The site on this Rrf2 family transcriptional regulator from Chitinophagaceae asks a binder to cover a long, largely hydrophobic helical surface while accommodating the charged side chains and exposed backbone around it. The starting design is a 70-residue minibinder with two helices.

Target sequence: MINGRFATAIHILTLLGREEGISSGYIASSININPVLVRKEIGVLKEAGWIETKEGRSGGNALAVPPEKIRLSAIYKAIYSDGLFAHSKNLPNQHCPVGKKISHIMDAINTEAEKVLLQRFHSMTVKDLLEQV

Starting binder: HPMTKKEKDKLLMRLAKQLQAQFDKAGSLVDQLAAIPDVESPEFKATYREWEATVARIRELIQQMKDIMS

A model of the two together, with the target as the first chain:
């Protein structure tokens, strides 16, 4: 999808929408991601109020709210401030008129693309992703 | 037949994937332009034209997404 942290957060939340009381280790093996990174993302999602954790043998992670109340736009905002789409890592000399033009155009199309996708992500929820037949 | 919400969502995600590919291409072209010192060279001009075409494709994809959502 657009980047790895957003996809990881979605995968964690959709898994918790299907199974509750599961460990971060189980989650990490299920999505094949480094357990340290999964624990970090779970921490972010707990701070956002979407995951609760019970300690002990019968504990584990579960959704703290119904999946229909978790909007994809909110997940994005909890994970990133950097934007959805890549920018170049190297710009032409910014004192050069051509370089400034390229930079402005890339910023503008990135902002517009992000705005359109976030508008749609606002109306999409974790429940929408769970609906499979 | 008007598209269902699920069909619109599926199409939007497909367009978003195409859009990501075009942004990756545009970013790579900007990196190439930054590496060409003479902006008047044929090499720079050819790469710049390819970047312009990629930007136009990006704008087209954005408009298609807006049309689906309207």
């Amino acid at each position: 999808m657009i980047n790895g942290r957003f996809a990881t957060a979605i995968h964690i939340l959709t898994l918790l929408g299907r199974e509750e009381g599961i460990s971060s280790g189980y989650i990490a093996s299920s999505i094949n991601i480094n357990p340290v990174l999964v624990r970090k993302e779970i921490g972010v999602l707990k701070e956002a109020g979407w995951i609760e954790t019970k300690e002990g043998r019968s504990g584990g992670n579960a959704l703290a709210v119904p999946p229909e109340k978790i909007r994809l736009s909110a997940i994005y905002k909890a994970i990133y401030s950097d934007g959805l789409f890549a920018h170049s890592k190297n710009l032409p000399n910014q004192h050069c008129p051509v370089g400034k033009k390229i930079s402005h155009i890339m910023d503008a199309i990135n902002t517009e693309a992000e705005k359109v996708l976030l508008q749609r992500f606002h109306s999409m929820t974790v429940k929408d992703l769970l609906e499979q037949v | 037949h008007p598209m269902t919400k699920k069909e619109k969502d599926k199409l939007l995600m497909r367009l978003a994937k195409q859009l990501q590919a075009q942004f990756d291409k545009a970013g790579s072209l900007v990196d190439q332009l930054a590496a060409i010192p003479d902006v008047e060279s044929p090499e720079f001009k050819a790469t710049y034209r390819e970047w312009e075409a990629t930007v136009a494709r990006i704008r087209e994809l954005i408009q298609q997404m807006k049309d689906i959502m309207s």

The structures are computed, and every effect on binding reflects how a prediction model judges the interface, with nothing measured. Each variant is built on and compared with the working design, the best so far, and its mutations carry forward only where stated.

## Positions 20 and 59

The first variant changes Q to K at position 20 and R to K at position 59. The glutamine hydrogen-bonds to the backbone of target M1 and I2 and touches F85; the arginine rests on I109. Predicted affinity is essentially unchanged. Binder K20 only grazes target F85 while K59 keeps I109, suggesting that those hydrogen bonds contribute little.

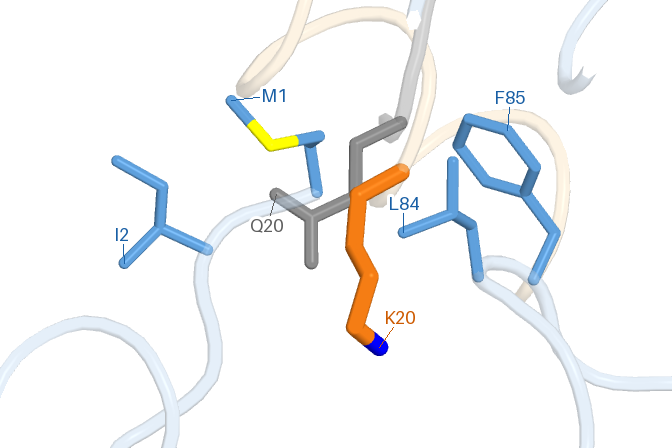
Q to K at position 20, with the old side chain gray, the new one orange and target M1, I2 and F85 blue. Each close-up shows one of several predicted models, with close polar atoms joined by dashes; a bond that most other predictions lack is treated as absent in the text.

## Positions 12 and 23

Next come L to Y at position 12, against target R120, and F to H at position 23, among target F85, I109, N110 and A113. The variant is predicted to bind about as well. The tyrosine hydrogen-bonds to the target's V116 backbone and the histidine to N110, perhaps offsetting lost hydrophobic packing.

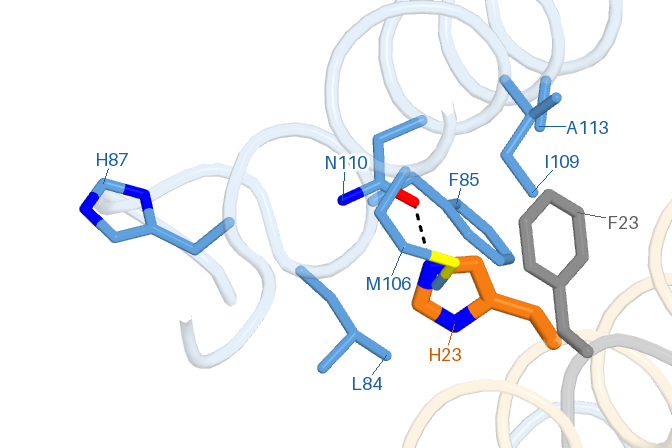
F to H at position 23, with target F85, I109, N110 and A113.

## Positions 23 and 58

F to R at position 23 removes the same ring, alongside I to M at position 58, which touches target I109. Expected affinity stays level. The binder shifts, the arginine hydrogen-bonds to target Y76 and N110, and the methionine retains I109. These polar partners may make the charge tolerable.

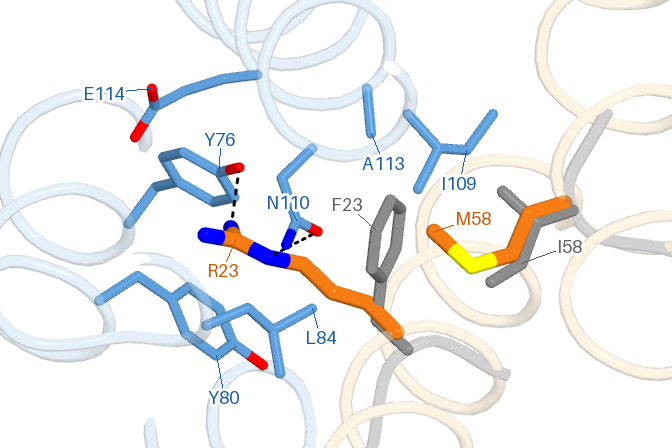
F to R at position 23 and I to M at position 58 near target Y76, I109 and N110, with the old binder overlaid on the new pose.

## Position 17

K to L at position 17 replaces a lysine with no persistent target contact. No real change in affinity is predicted. The leucine also finds no steady partner, so its hydrophobic surface probably goes unused.

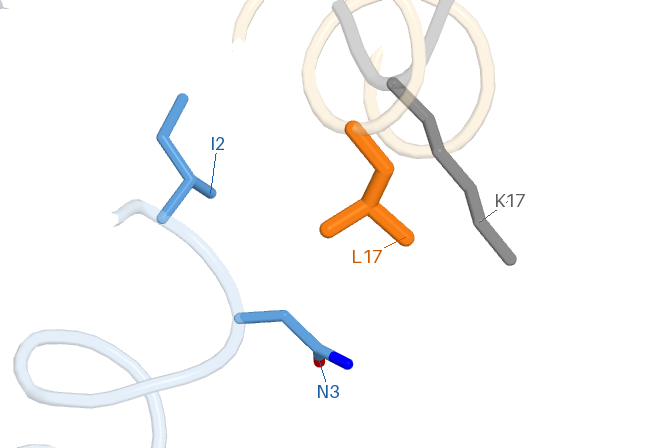
K to L at position 17, with target I2 and N3.

## Position 31

D to K at position 31 reverses the charge of a residue that touches target S88 and hydrogen-bonds to the K89 and N90 backbone. Predicted binding is similar. The lysine makes no lasting contact, so this attachment to the loop appears dispensable.

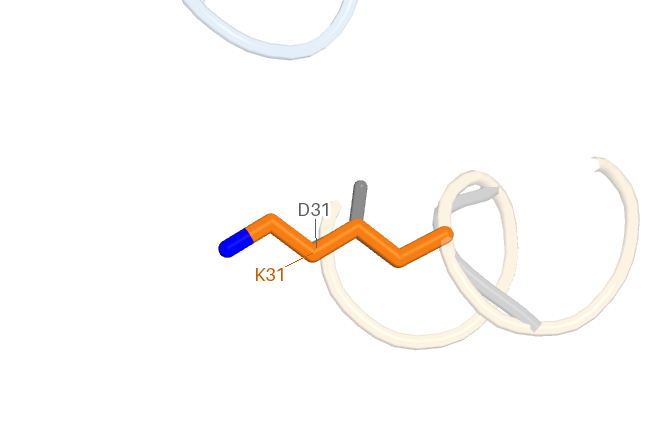
D to K at position 31, with the old binder overlaid on the new pose.

## Positions 34 and 48

This variant pairs A to L at position 34, beside target N90, with Y to F at position 48, on target V98 and I102. Computed affinity holds steady. The leucine adds target P92 while the phenylalanine keeps only I102, possibly an even trade.

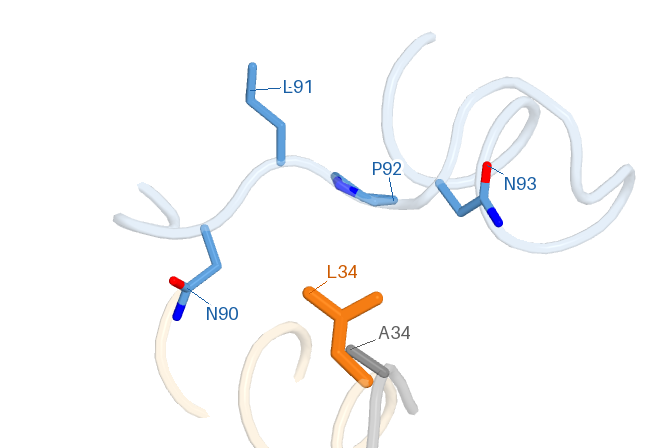
A to L at position 34, with target N90, L91 and P92.

## Positions 59 and 66

R to H at position 59 accompanies K to R at position 66. The original arginine lies on target I109; the lysine touches V116 and forms a salt bridge with E112. The pair is expected to be neutral for affinity. Both replacements preserve these contacts, which likely explains the result.

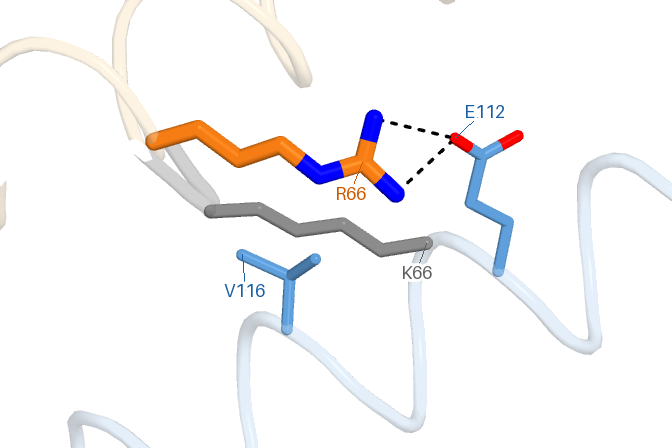
K to R at position 66, with target E112 and V116.

## Position 48

Y to W at position 48 enlarges the ring lying on target V98 and I102. This is expected to be a comparable binder. The tryptophan also reaches target K101, but covering a flexible lysine may be worth little.

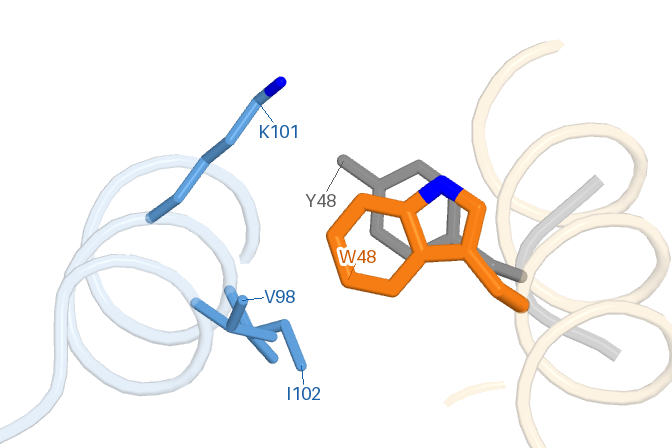
Y to W at position 48, with target V98, K101 and I102.

## Positions 20 and 51

Q to K at position 20, by target M1, I2 and F85, now comes with W to F at position 51, on target I102, I105 and M106. Predicted affinity hardly moves. The lysine touches target I2 and F85 without the backbone hydrogen bonds, and the smaller ring keeps the tryptophan's partners, apparently covering enough.

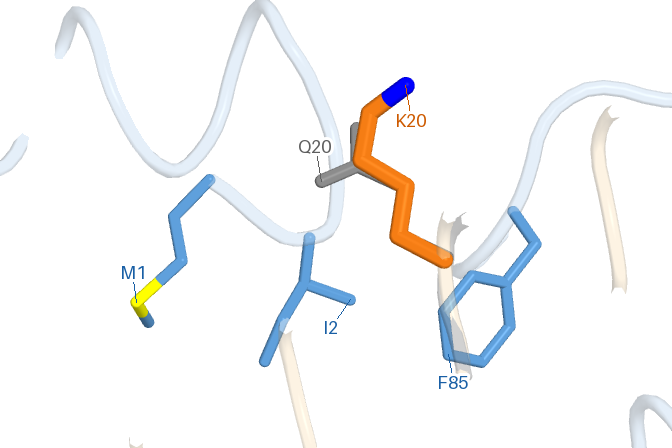
Q to K at position 20, with target M1, I2 and F85.

## Position 69

M to P at position 69 alters the binder's tail, where methionine lies against target V116, Q119 and R120. Predicted affinity increases, and this becomes the working design. The proline only brushes target R120. Elsewhere, binder L12 gains target F121 and binder D31 adds a hydrogen bond to target N90, while binder D9 loses its salt bridge to R120. Proline may restrain the tail and let the helices settle differently, but the contacts offer no clear explanation.

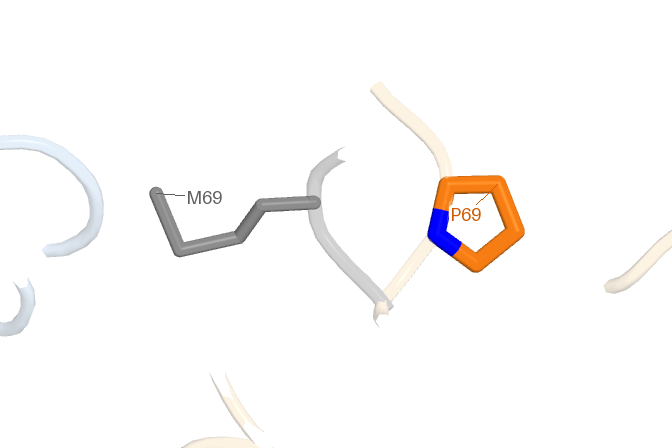
M to P at position 69, with the old binder overlaid on the new pose.

## Positions 31 and 51

D to L at position 31 replaces the hydrogen-bond partner of target K89 and N90, and W to V at position 51 replaces the ring on target I102, I105 and M106. Binding is predicted to stay much the same. The leucine skims target N90 and the valine has no steady partner; the contacts do not explain this tolerance.

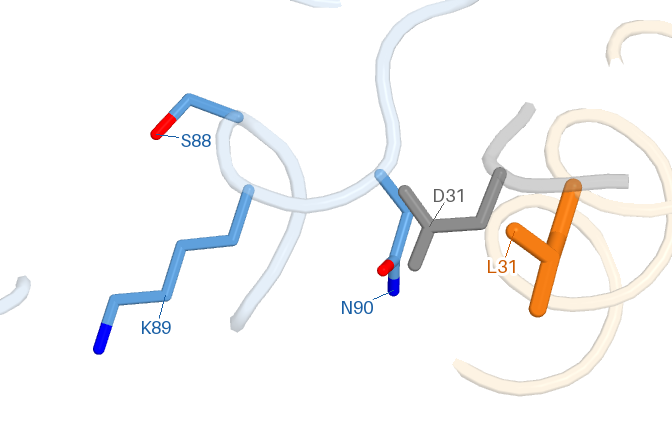
D to L at position 31, with target S88, K89 and N90.

## Position 59

R to Y at position 59 exchanges the arginine on target I109 for an aromatic residue. Modelled affinity is about the same. The tyrosine also rests on I109, which seems to accept either a ring or the aliphatic stem of a long side chain.

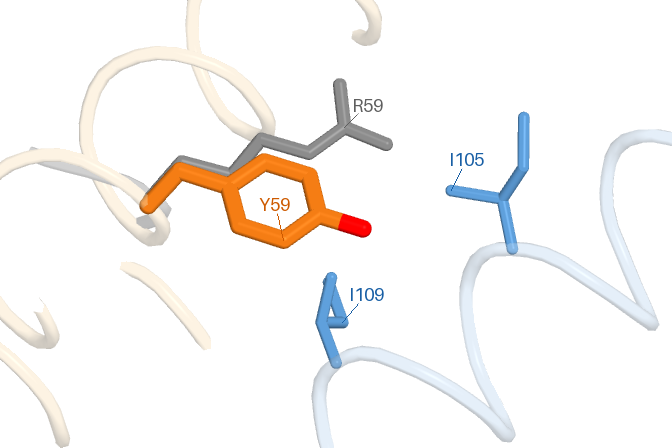
R to Y at position 59, with target I105 and I109.

## Position 34

A to Y at position 34 adds bulk where alanine just reaches target N90, L91 and P92. The mutation is expected to leave affinity level. The ring contacts target L91, P92 and I102, but binder V30 loses P92, so packing may simply be redistributed.

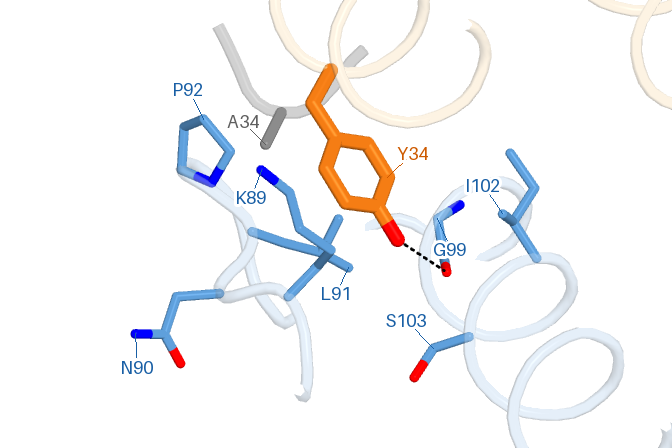
A to Y at position 34, with target L91, P92 and I102.

## Position 19

L to V at position 19 shortens a side chain touching target F85. The variant is predicted to bind similarly. Valine still reaches F85, so the extra length seems unnecessary.

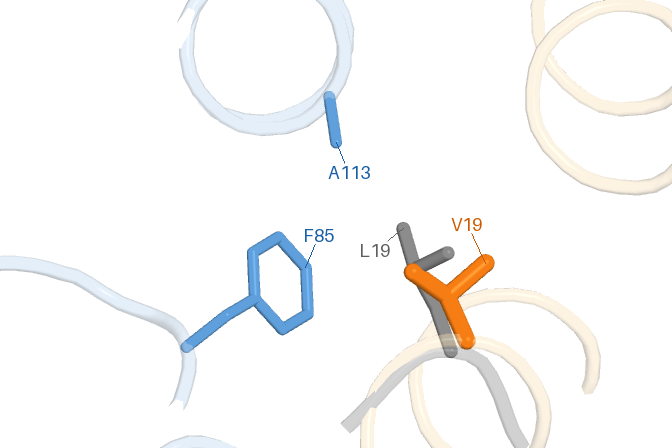
L to V at position 19, with target F85 and A113.

## Positions 17 and 20

K to F at position 17 comes with Q to F at position 20. The lysine has no steady partner; the glutamine now touches target I2, N3 and F85 and hydrogen-bonds to the N3 backbone. The variant is expected to be a stronger binder, and both mutations join the working design.

Binder F17 lies on target F6 and A7, while binder F20 nestles among target I2, N3, F6, Y76, Y80, L84 and L117. Burying rings from neighboring turns of the first helix in this aromatic and aliphatic patch plausibly outweighs the lost hydrogen bond. Neither mutation is tested alone, so the credit belongs to the pair.

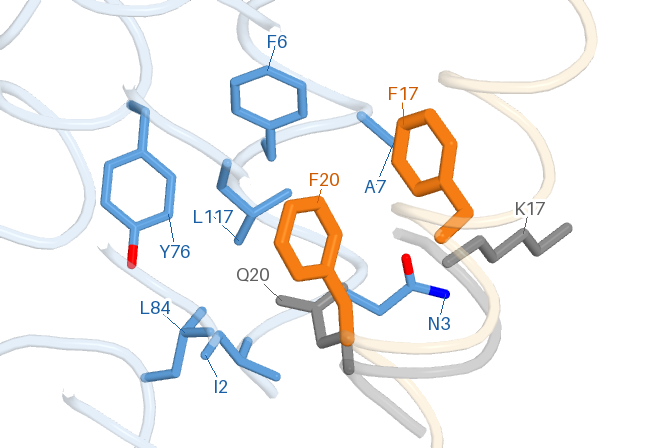
K to F at position 17 and Q to F at position 20, with target F6, A7, Y76, L84 and L117.

## Position 48 again

Y to L at position 48 removes the ring over target V98 and I102. Predicted affinity remains similar. Leucine retains I102, as every residue tried here does, suggesting that aromaticity is optional.

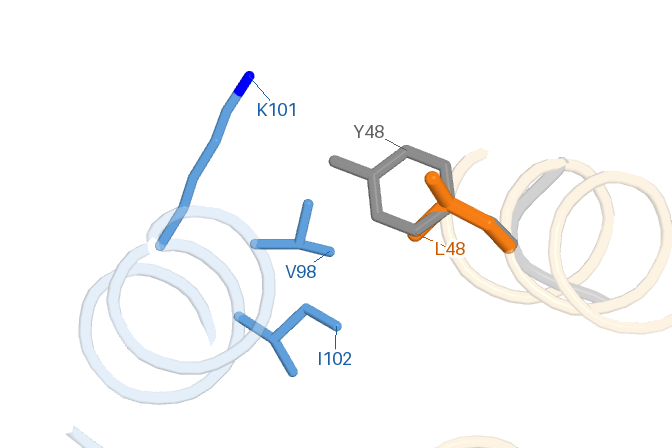
Y to L at position 48, with target V98, K101 and I102.

## Positions 58 and 65

I to A at position 58 and M to P at position 65 both fall in the second helix. The isoleucine touches target I109; the methionine covers V116 and L117, and its backbone hydrogen-bonds to R120. Predicted affinity decreases, and the pair is dropped. Both new residues make only glancing contact, and target R120 switches its hydrogen bonds to the backbone of binder L61 and I62. Lost packing could be responsible, as could distortion by proline, which lacks the amide hydrogen a helix uses. The two mutations' effects cannot be separated.

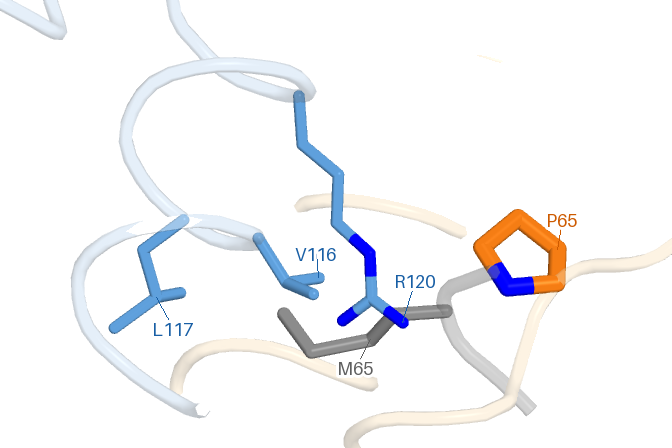
M to P at position 65, with target V116, L117 and R120.

## Position 34 again

A to L at position 34 now appears alone, with the alanine resting on target P92. Expected affinity is little changed. The leucine meets target L91 while binder V30 loses P92, again suggesting an exchange of packing.

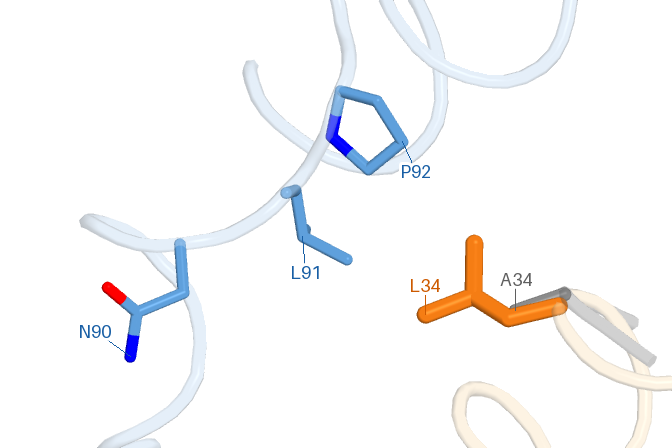
A to L at position 34, with target N90, L91 and P92.

## Position 19 again

L to A at position 19 trims a leucine that now contacts target L117. The variant is predicted to bind about equally well. Alanine has no steady partner, but binder F20 gains target F121 and may compensate.

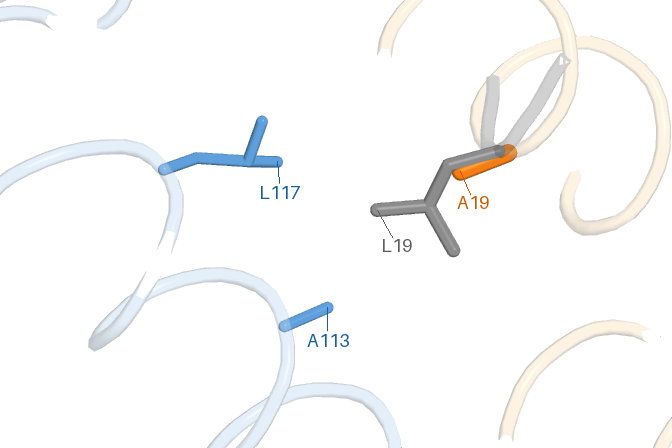
L to A at position 19, with target A113 and L117.

## What the target wants

The best design combines M to P at position 69, K to F at position 17 and Q to F at position 20, and is predicted to bind far better than the start, with a confidently modelled interface.

Final binder: HPMTKKEKDKLLMRLAFQLFAQFDKAGSLVDQLAAIPDVESPEFKATYREWEATVARIRELIQQMKDIPS

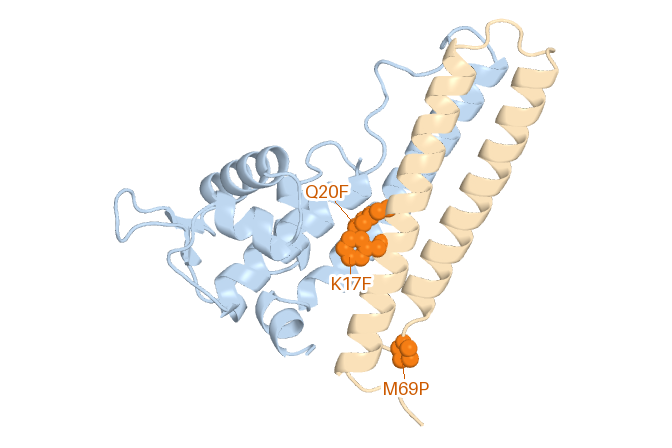
The final complex, with the target pale blue, the binder pale orange and side chains that differ from the start as orange spheres.

The predictions favor phenylalanines together at binder positions 17 and 20, covering the target patch around F6, Y76, Y80 and L84, and proline in the tail at 69. Hydrophobic residues form most of the remaining interface: binder L12, M13 and A16 meet target F121, binder F23 and V30 meet target F85, and the second helix follows the target from V98 to L117.

Along that helix, the predictions favor keeping substantial nonpolar side chains, isoleucine or methionine at 58 and methionine at 65. The combination to avoid is alanine at 58 with proline inside the helix at 65. Binder positions 19, 23, 31, 34, 48, 51 and 59 tolerate the replacements tried, and neither extra bulk at 34 or 48 nor new hydrogen bonds from 23 bring a predicted gain in affinity.